# Side-chain replacements in a minibinder against a phage integrase family protein

The site on this phage integrase family protein from Pseudomonadota posed a problem of charge and shape. Arginines and lysine projected from its strands and a neighbouring helix, with exposed backbone and small nonpolar patches between them. A binder had to accommodate these long, positive side chains while reaching the surface beneath. All structures and binding effects described here were computed, and none was measured.

Target sequence: MALTDIKIRQARAASKPIKLADSNGLYIEVKPNGSKLWRYRYRIAGKENVFAIGEYPKVSLHAARLARDNARALVRKGTHPAQARRREIAQTVEEAREPLKPSLTNGSTRRRDSGCPATTLRYPA

Starting binder, 64 residues: SKEELYDKIEDILDEEYDSLFQKIMKVVEKKLGKEGSQEIQNKVFDILWKKKSEVFEEIKKALQ

In silico complex, binder last:
């Protein structure tokens, strides 16, 4: 049965982690300490792998399903999703360092402690 | 193309094995209760995922 937010919120693990399956390789691992971690199980070149999507509830059920679908498309191309996420993060940092040609301000970039945002990862962490 | 065929077959297998897992766990929960079914759920999940992968590889071999 596919997951619901009620089932996820009520889930508890006693002494060992439990896996609650959603669909198409997505599951949530509930740990005894109360952490609830989205994972996607896949295989490339005959080898099993697990992609860590993020932690519930910061990563919602809907967002986890979208992340799983994106990861599944990458796996079909032979790309490990964690590797692709690392490249995307590195690219985002590079763009933030080069928003301007020489200048400084105008282009702005920044960083954003003044404001905002670009420190946020594309996948919740 | 072969890649599109394999992708479609994988989609079918994923859907059918998810359905099979849910049906098995429904019967298991009815017989053993929620606590009993949780004790074996991870094992059933892992068994079915492994078998699905083996079936997919054998089908791909047959289509070569």
């Amino acid at each position: 049965m596919a997951l619901t937010d009620i089932k996820i919120r009520q889930a508890r693990a006693a002494s060992k982690p439990i896996k609650l399956a959603d669909s198409n390789g997505l599951y949530i691992e509930v740990k005894p300490n109360g952490s609830k971690l989205w994972r996607y199980r896949y295989r490339i070149a005959g080898k099993e792998n697990v992609f860590a999507i993020g932690e519930y509830p910061k990563v919602s059920l809907h967002a986890a399903r979208l992340a799983r679908d994106n990861a599944r498309a990458l796996v079909r191309k032979g790309t490990h999703p964690a590797q692709a996420r690392r490249r995307e993060i590195a690219q985002t940092v590079e763009e933030a360092r080069e928003p301007l040609k020489p200048s400084l301000t105008n282009g702005s970039t920044r960083r954003r402690d003044s404001g905002c945002p670009a420190t946020t990862l594309r996948y919740p962490a | 193309s072969k890649e599109e065929l394999y992708d479609k077959i994988e989609d079918i297998l994923d859907e059918e094995y998810d359905s099979l897992f849910q049906k098995i766990m429904k019967v298991v929960e009815k017989k053993l209760g929620k606590e009993g079914s949780q004790e074996i759920q991870n094992k059933v999940f892992d068994i079915l995922w492994k078998k699905k992968s083996e079936v997919f590889e054998e089908i791909k071999k047959a289509l070569q």

The binder's first helix faced target Arg72, Arg76 and the Asn24 loop, while its second lay along the strands bearing target Lys19, Tyr27, Arg41 and Arg43. Every replacement was made in the binder and compared with the working design, the best found up to that point.

## Trial 1: Trp49Met

Trp49Met had a negative predicted effect and was discarded. The tryptophan, in the second helix, had rested against target Arg41, Tyr42, Arg43 and Glu48. With methionine, no reliable binding arrangement emerged, suggesting that a flexible chain could not substitute for the broad ring.

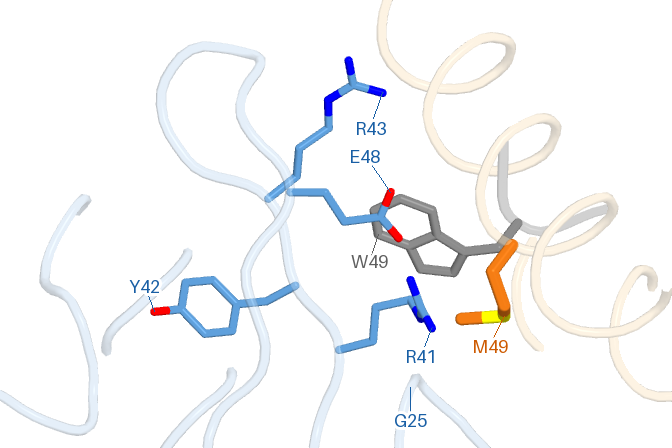
Trp49Met near target Arg41, Tyr42, Arg43 and Glu48, with the old side chain gray, the new one orange and target residues blue. The close-ups each come from a single predicted structure, whose polar contacts are dashed; some don't hold up in repeat predictions, and the text doesn't count them.

## Trial 2: Gln22Arg

The predicted effect of Gln22Arg was neutral, so glutamine stayed. Arginine preserved this first-helix position's contact with target Met1 and added hydrogen bonds to the backbone of target Met1 and Ala21. These extra bonds brought no evident advantage.

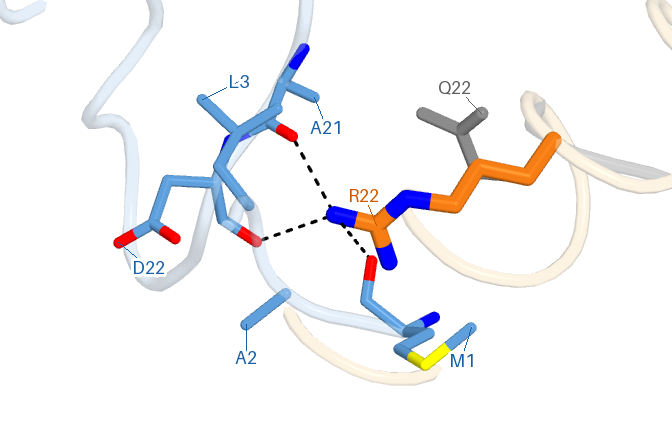
Gln22Arg near target Met1 and Ala21, with the old binder superimposed on the new pose.

## Trial 3: Phe45Trp

Phe45Trp made little predicted difference and was not adopted here. In the second helix, phenylalanine had covered target Lys19, Ala21 and Tyr27. The larger ring touched Ala21 and Tyr27 but no longer Lys19.

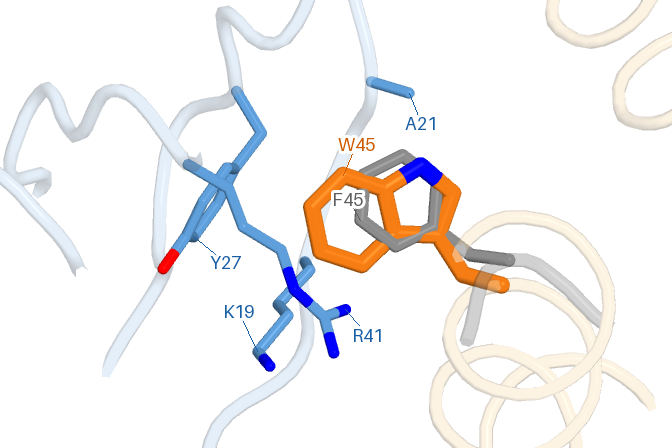
Phe45Trp among target Lys19, Ala21, Tyr27 and Arg41.

## Trial 4: Phe56Leu/Glu57Asp

Phe56Leu/Glu57Asp produced a large positive predicted effect and became the working design. Neither original residue, late in the second helix, had made a lasting target contact, and the leucine made none either. The aspartate formed a salt bridge with target Arg43, perhaps because its shorter chain positioned the carboxylate better. The contributions of the paired replacements could not be separated.

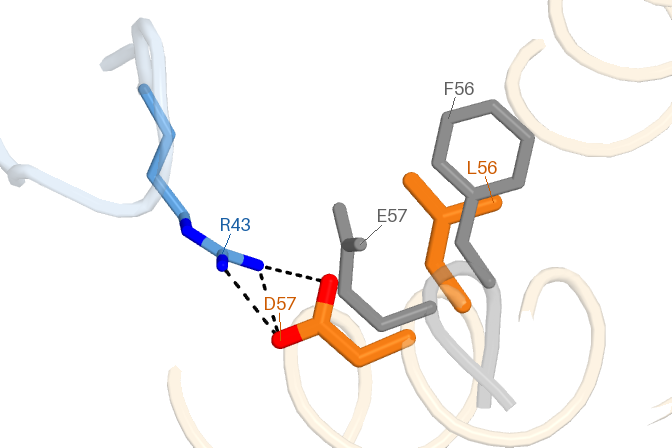
Phe56Leu/Glu57Asp beside target Arg43.

## Trial 5: Glu15Asp/Gln41Asn

For Glu15Asp/Gln41Asn the predicted effect was positive, and both were carried forward. Binder residue 15 only grazed target Asn24 before and after, while binder residue 41 kept its hydrogen bond to the backbone of target Lys19. Elsewhere, binder Glu39 gained a backbone hydrogen bond with target Lys16. These modest changes did not clearly explain the gain.

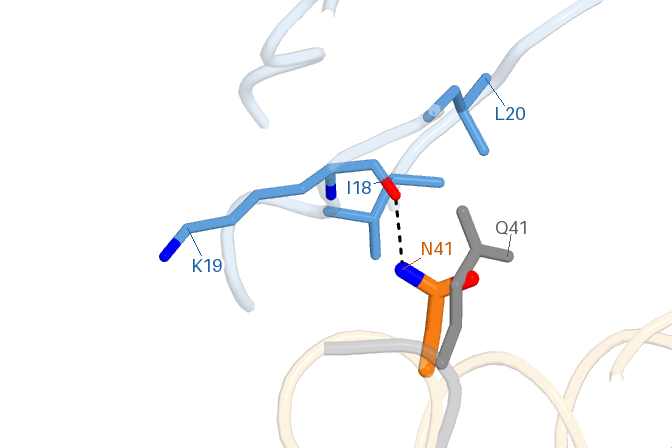
Gln41Asn beside target Ile18, Lys19 and Leu20.

## Trial 6: Gln38Asn

Gln38Asn was negative in its predicted effect and was dropped. The second-helix glutamine had touched target Ile18 and hydrogen-bonded to the backbone of target Arg12 and Ala14. Asparagine retained only the Ile18 contact, probably because it was too short to reach the loop.

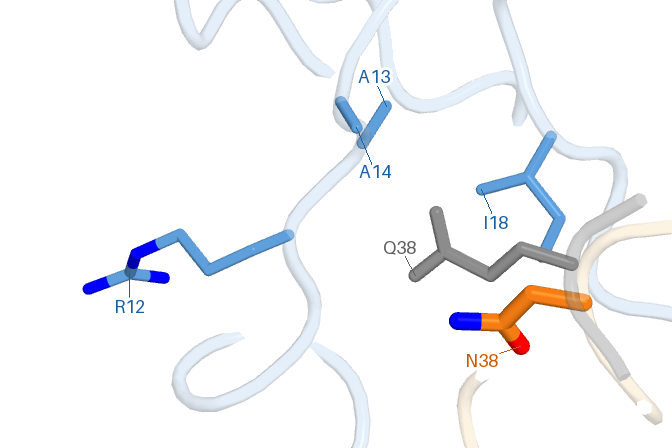
Gln38Asn near target Arg12, Ala14 and Ile18.

## Trial 7: Asp14Gln

Predicted binding hardly changed with Asp14Gln, and the working design stood. This first-helix position lost its salt bridge with target Arg72 but kept touching target Asn24 and reached Gly25. Binder Asp18 also gained a hydrogen bond to that glycine's backbone, which may have compensated.

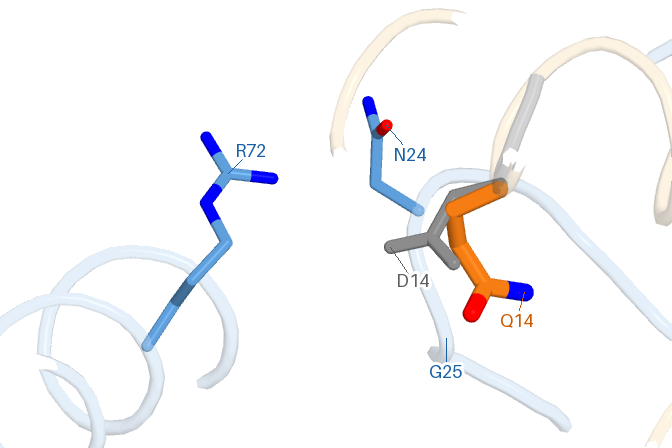
Asp14Gln near target Asn24, Gly25 and Arg72.

## Trial 8: Asp11Gln/Asn41Leu

Asp11Gln/Asn41Leu had a strongly negative predicted effect and was rejected. Binder Asp11 had paired with target Arg72 and Arg76, whereas the neutral glutamine merely brushed target Asn24. Leucine could not reproduce the asparagine's hydrogen bond to the backbone of target Lys19. The binder shifted, with its Asp7 and Glu10 now pairing with target Arg72. Either replacement, or both, could have been responsible.

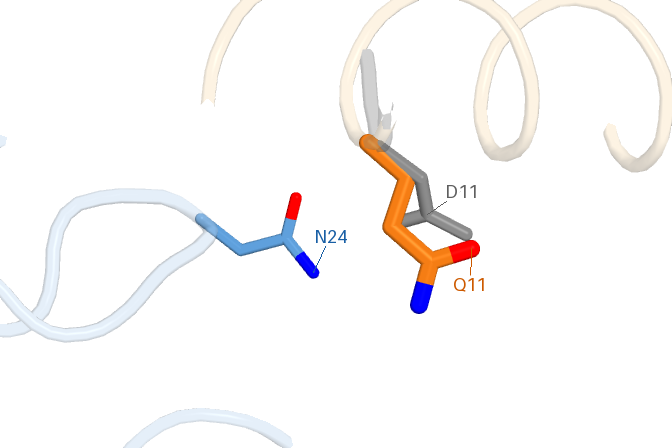
Asp11Gln near target Asn24, with the old binder superimposed on the new pose.

## Trial 9: Asp7Glu/Phe45Trp

The combined predicted effect of Asp7Glu/Phe45Trp was negligible, and the pair was set aside. Glutamate, in the first helix, kept the aspartate's packing and backbone hydrogen bond with target Arg76 but lost the salt bridge. Tryptophan extended the phenylalanine's contacts to target Arg41. Binder Asp46 and Lys50 also came near like charges on the target, so gains and losses may have cancelled.

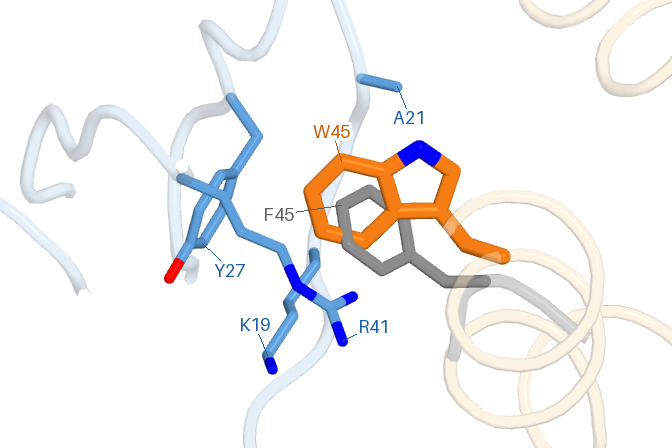
Phe45Trp among target Lys19, Ala21, Tyr27 and Arg41.

## Trial 10: Glu39Asp/Asp46Ile

Glu39Asp/Asp46Ile was neutral in the prediction and was not retained. In the second helix, residue 39 lost its backbone hydrogen bond with target Lys16, and residue 46 lost its salt bridges with target Lys19 and Arg41. Binder Asp18 took up pairing with Arg41, possibly cushioning the loss.

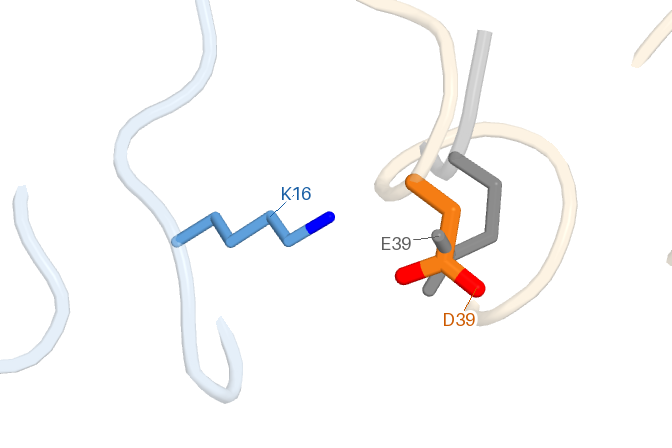
Glu39Asp beside target Lys16.

## Trial 11: Phe45Trp

Made alone on the current working design, Phe45Trp had a positive predicted effect and was kept. The ring still covered target Lys19, Ala21 and Tyr27 and also reached Arg41, while binder Ser53 gained hydrogen bonds with target Arg43. The wider coverage plausibly outweighed the lost salt bridge between binder Asp46 and target Lys19.

The benefit appeared to depend on context. In trial 3, before the replacements of trials 4 and 5, the ring had missed Lys19 and Arg41. In trial 9, Asp7Glu may have masked the gain.

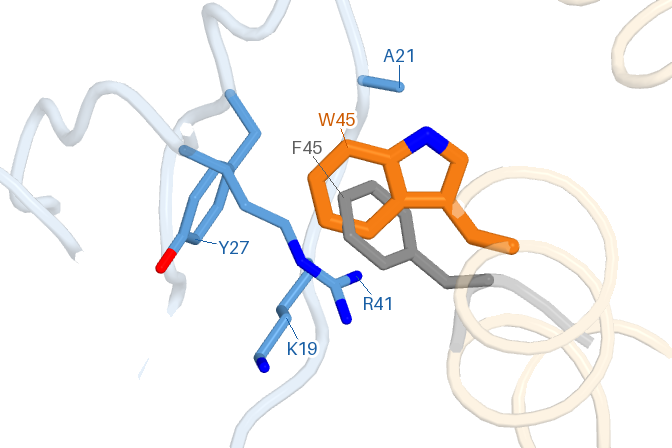
Phe45Trp with target Lys19, Ala21, Tyr27 and Arg41.

## Trial 12: Asp57Phe

A large negative predicted effect followed Asp57Phe, so aspartate remained. The salt bridge with target Arg43 disappeared, and the ring found no stable contact. Binder Ser53 also lost its backbone hydrogen bond with that arginine. This supported the inference that Asp57 had contributed to the gain in trial 4.

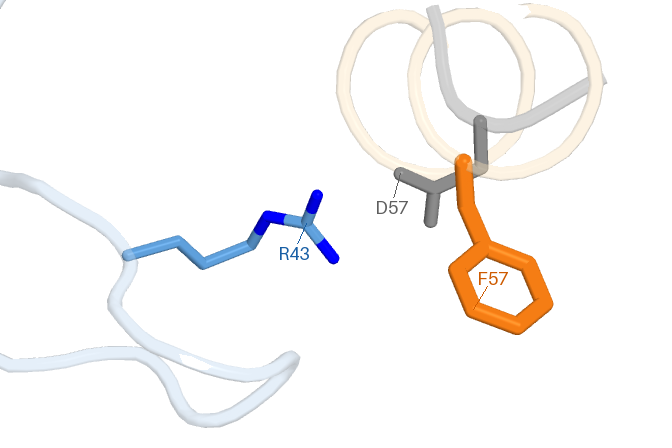
Asp57Phe beside target Arg43.

## Trial 13: Phe21Val

Phe21Val was discarded after a sharply negative predicted effect. The first-helix phenylalanine had reached target Ala21, which valine did not. Binder Asn41 and Asn42 also lost packing against target Ile18 and Lys19, respectively, suggesting that the ring helped seat the second helix as well.

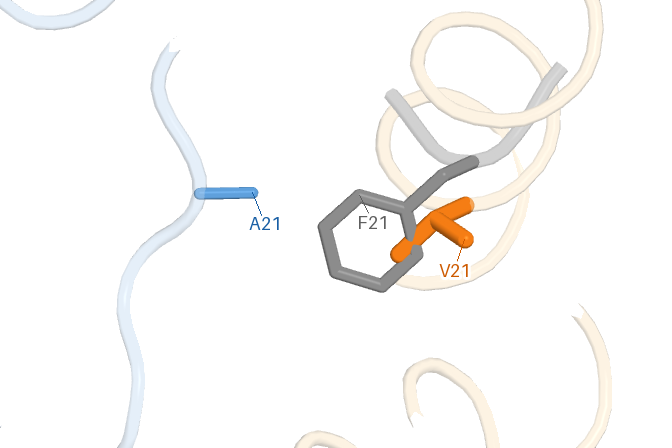
Phe21Val opposite target Ala21.

## Trial 14: Asp7Phe

The predicted effect of Asp7Phe was positive, and it entered the working design. Phenylalanine gave up the salt bridge and backbone hydrogen bond with target Arg76 but still lay against that residue. Aromatic rings can pack favorably on an arginine's chain and flat charged group. That may have suited a position where binder Glu10 and Asp11 already supplied negative charge.

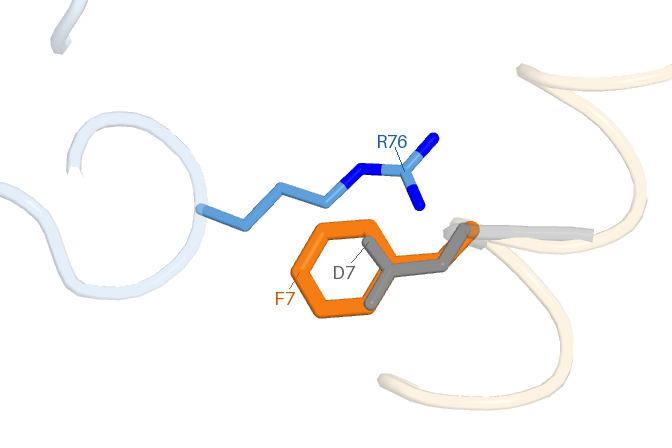
Asp7Phe against target Arg76.

## Trial 15: Phe7Gly

With Phe7Gly the predicted effect was strongly negative, and phenylalanine was retained. A backbone hydrogen bond with target Arg76 returned, but the packing vanished. The loss probably reflected the missing side chain, and glycine may also have destabilized the helix.

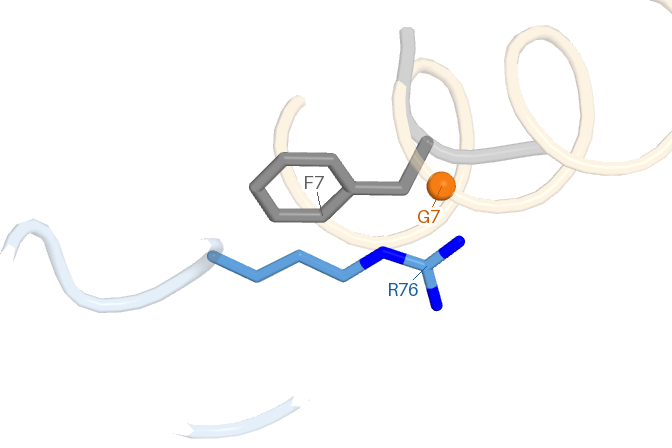
Phe7Gly beside target Arg76.

## Trial 16: Tyr6Leu/Asp18Gln

Tyr6Leu/Asp18Gln, both in the first helix, gave a large negative predicted effect and was not kept. Leucine lost the tyrosine's marginal contact with target Arg43. The aspartate had touched target Ser23 and bonded to the Asn24 backbone, and glutamine extended these contacts to target Ala21, Gly25 and Leu26.

However, binder Glu10 lost its salt bridge with target Arg76, and binder Asn42 lost contacts with target Ile18 and Lys19. Richer local contacts thus did not ensure a better design, although neither replacement could be blamed alone.

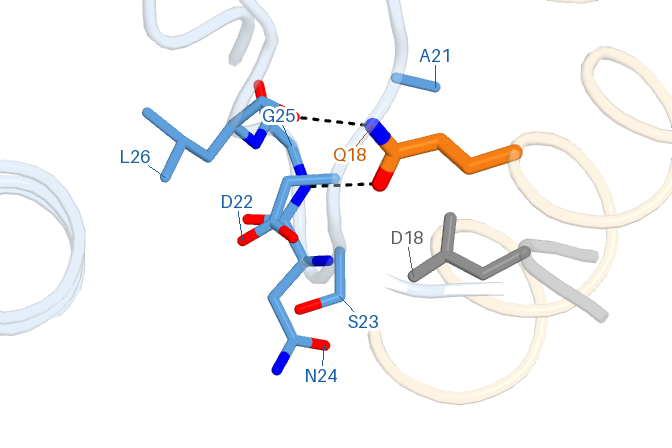
Asp18Gln near target Ala21, Ser23, Asn24, Gly25 and Leu26.

## Trial 17: Asp18Glu/Trp45Tyr

The predicted effect of Asp18Glu/Trp45Tyr was negative, leaving the working design in place. Glutamate still touched target Ser23 but lost the hydrogen bond to the Asn24 backbone. Tyrosine covered target Lys19, Ala21 and Tyr27 without reaching Arg41, much as phenylalanine had. Either loss could have mattered.

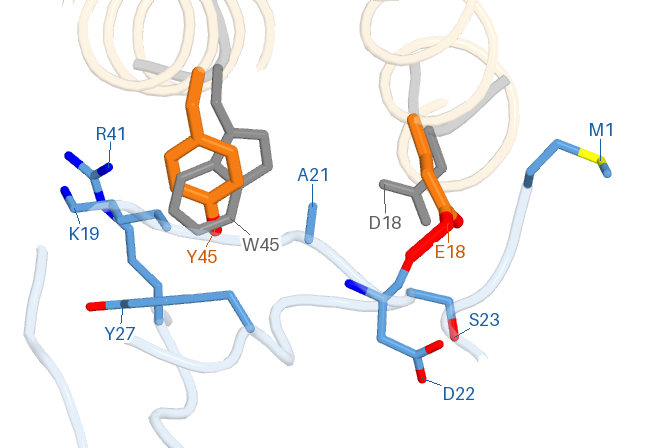
Asp18Glu/Trp45Tyr near target Lys19, Ala21, Ser23, Tyr27 and Arg41.

## Trial 18: Glu39Ala

Glu39Ala had no appreciable predicted effect and was not adopted. By this stage the second-helix glutamate made no persistent target contact, and neither did alanine, consistent with a tolerant position.

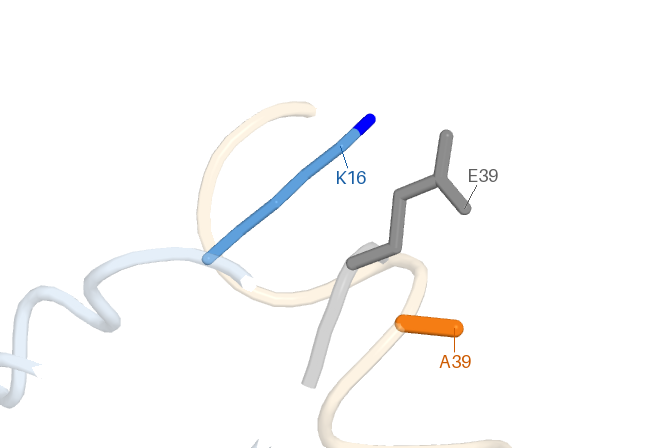
Glu39Ala near target Lys16.

## The final design

The best design was that of trial 14, carrying Asp7Phe/Glu15Asp/Gln41Asn/Phe45Trp/Phe56Leu/Glu57Asp relative to the start. Its predicted binding was far better than that of the starting binder, and its interface was modelled with confidence.

Final sequence: SKEELYFKIEDILDDEYDSLFQKIMKVVEKKLGKEGSQEINNKVWDILWKKKSEVLDEIKKALQ

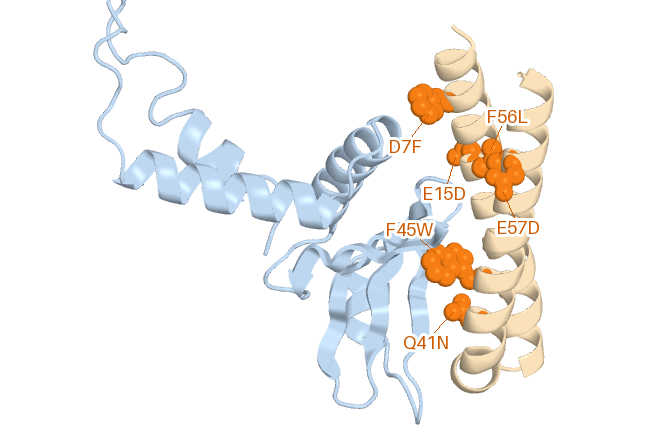
The final complex, with the target pale blue, the binder pale orange and side chains that differ from the start shown as orange spheres.

## What the target wanted from a binder

The predictions favored large aromatic side chains at particular points. These were binder Trp49 over target Arg41 to Arg43, binder Trp45 across target Lys19, Ala21, Tyr27 and Arg41, binder Phe21 on target Ala21, and binder Phe7 against target Arg76.

They also favored well-placed carboxylates and amides. Binder Asp57 paired with target Arg43, and binder Gln38 was long enough to reach the backbone of target Arg12 and Ala14. Binder Asp11, facing target Arg72 and Arg76, and binder Asp18 and Asn41, bonding to target backbone, appeared worth preserving, although the evidence came from paired replacements. Binder positions 14, 22, 39 and 46 tolerated the alternatives tried.

The predictions argued against shrinking the aromatic anchors, shortening Gln38 or exchanging Asp57 for a ring. An aromatic residue suited target Arg76 but failed to replace the carboxylate at target Arg43, so the preferred partner differed from one arginine to another.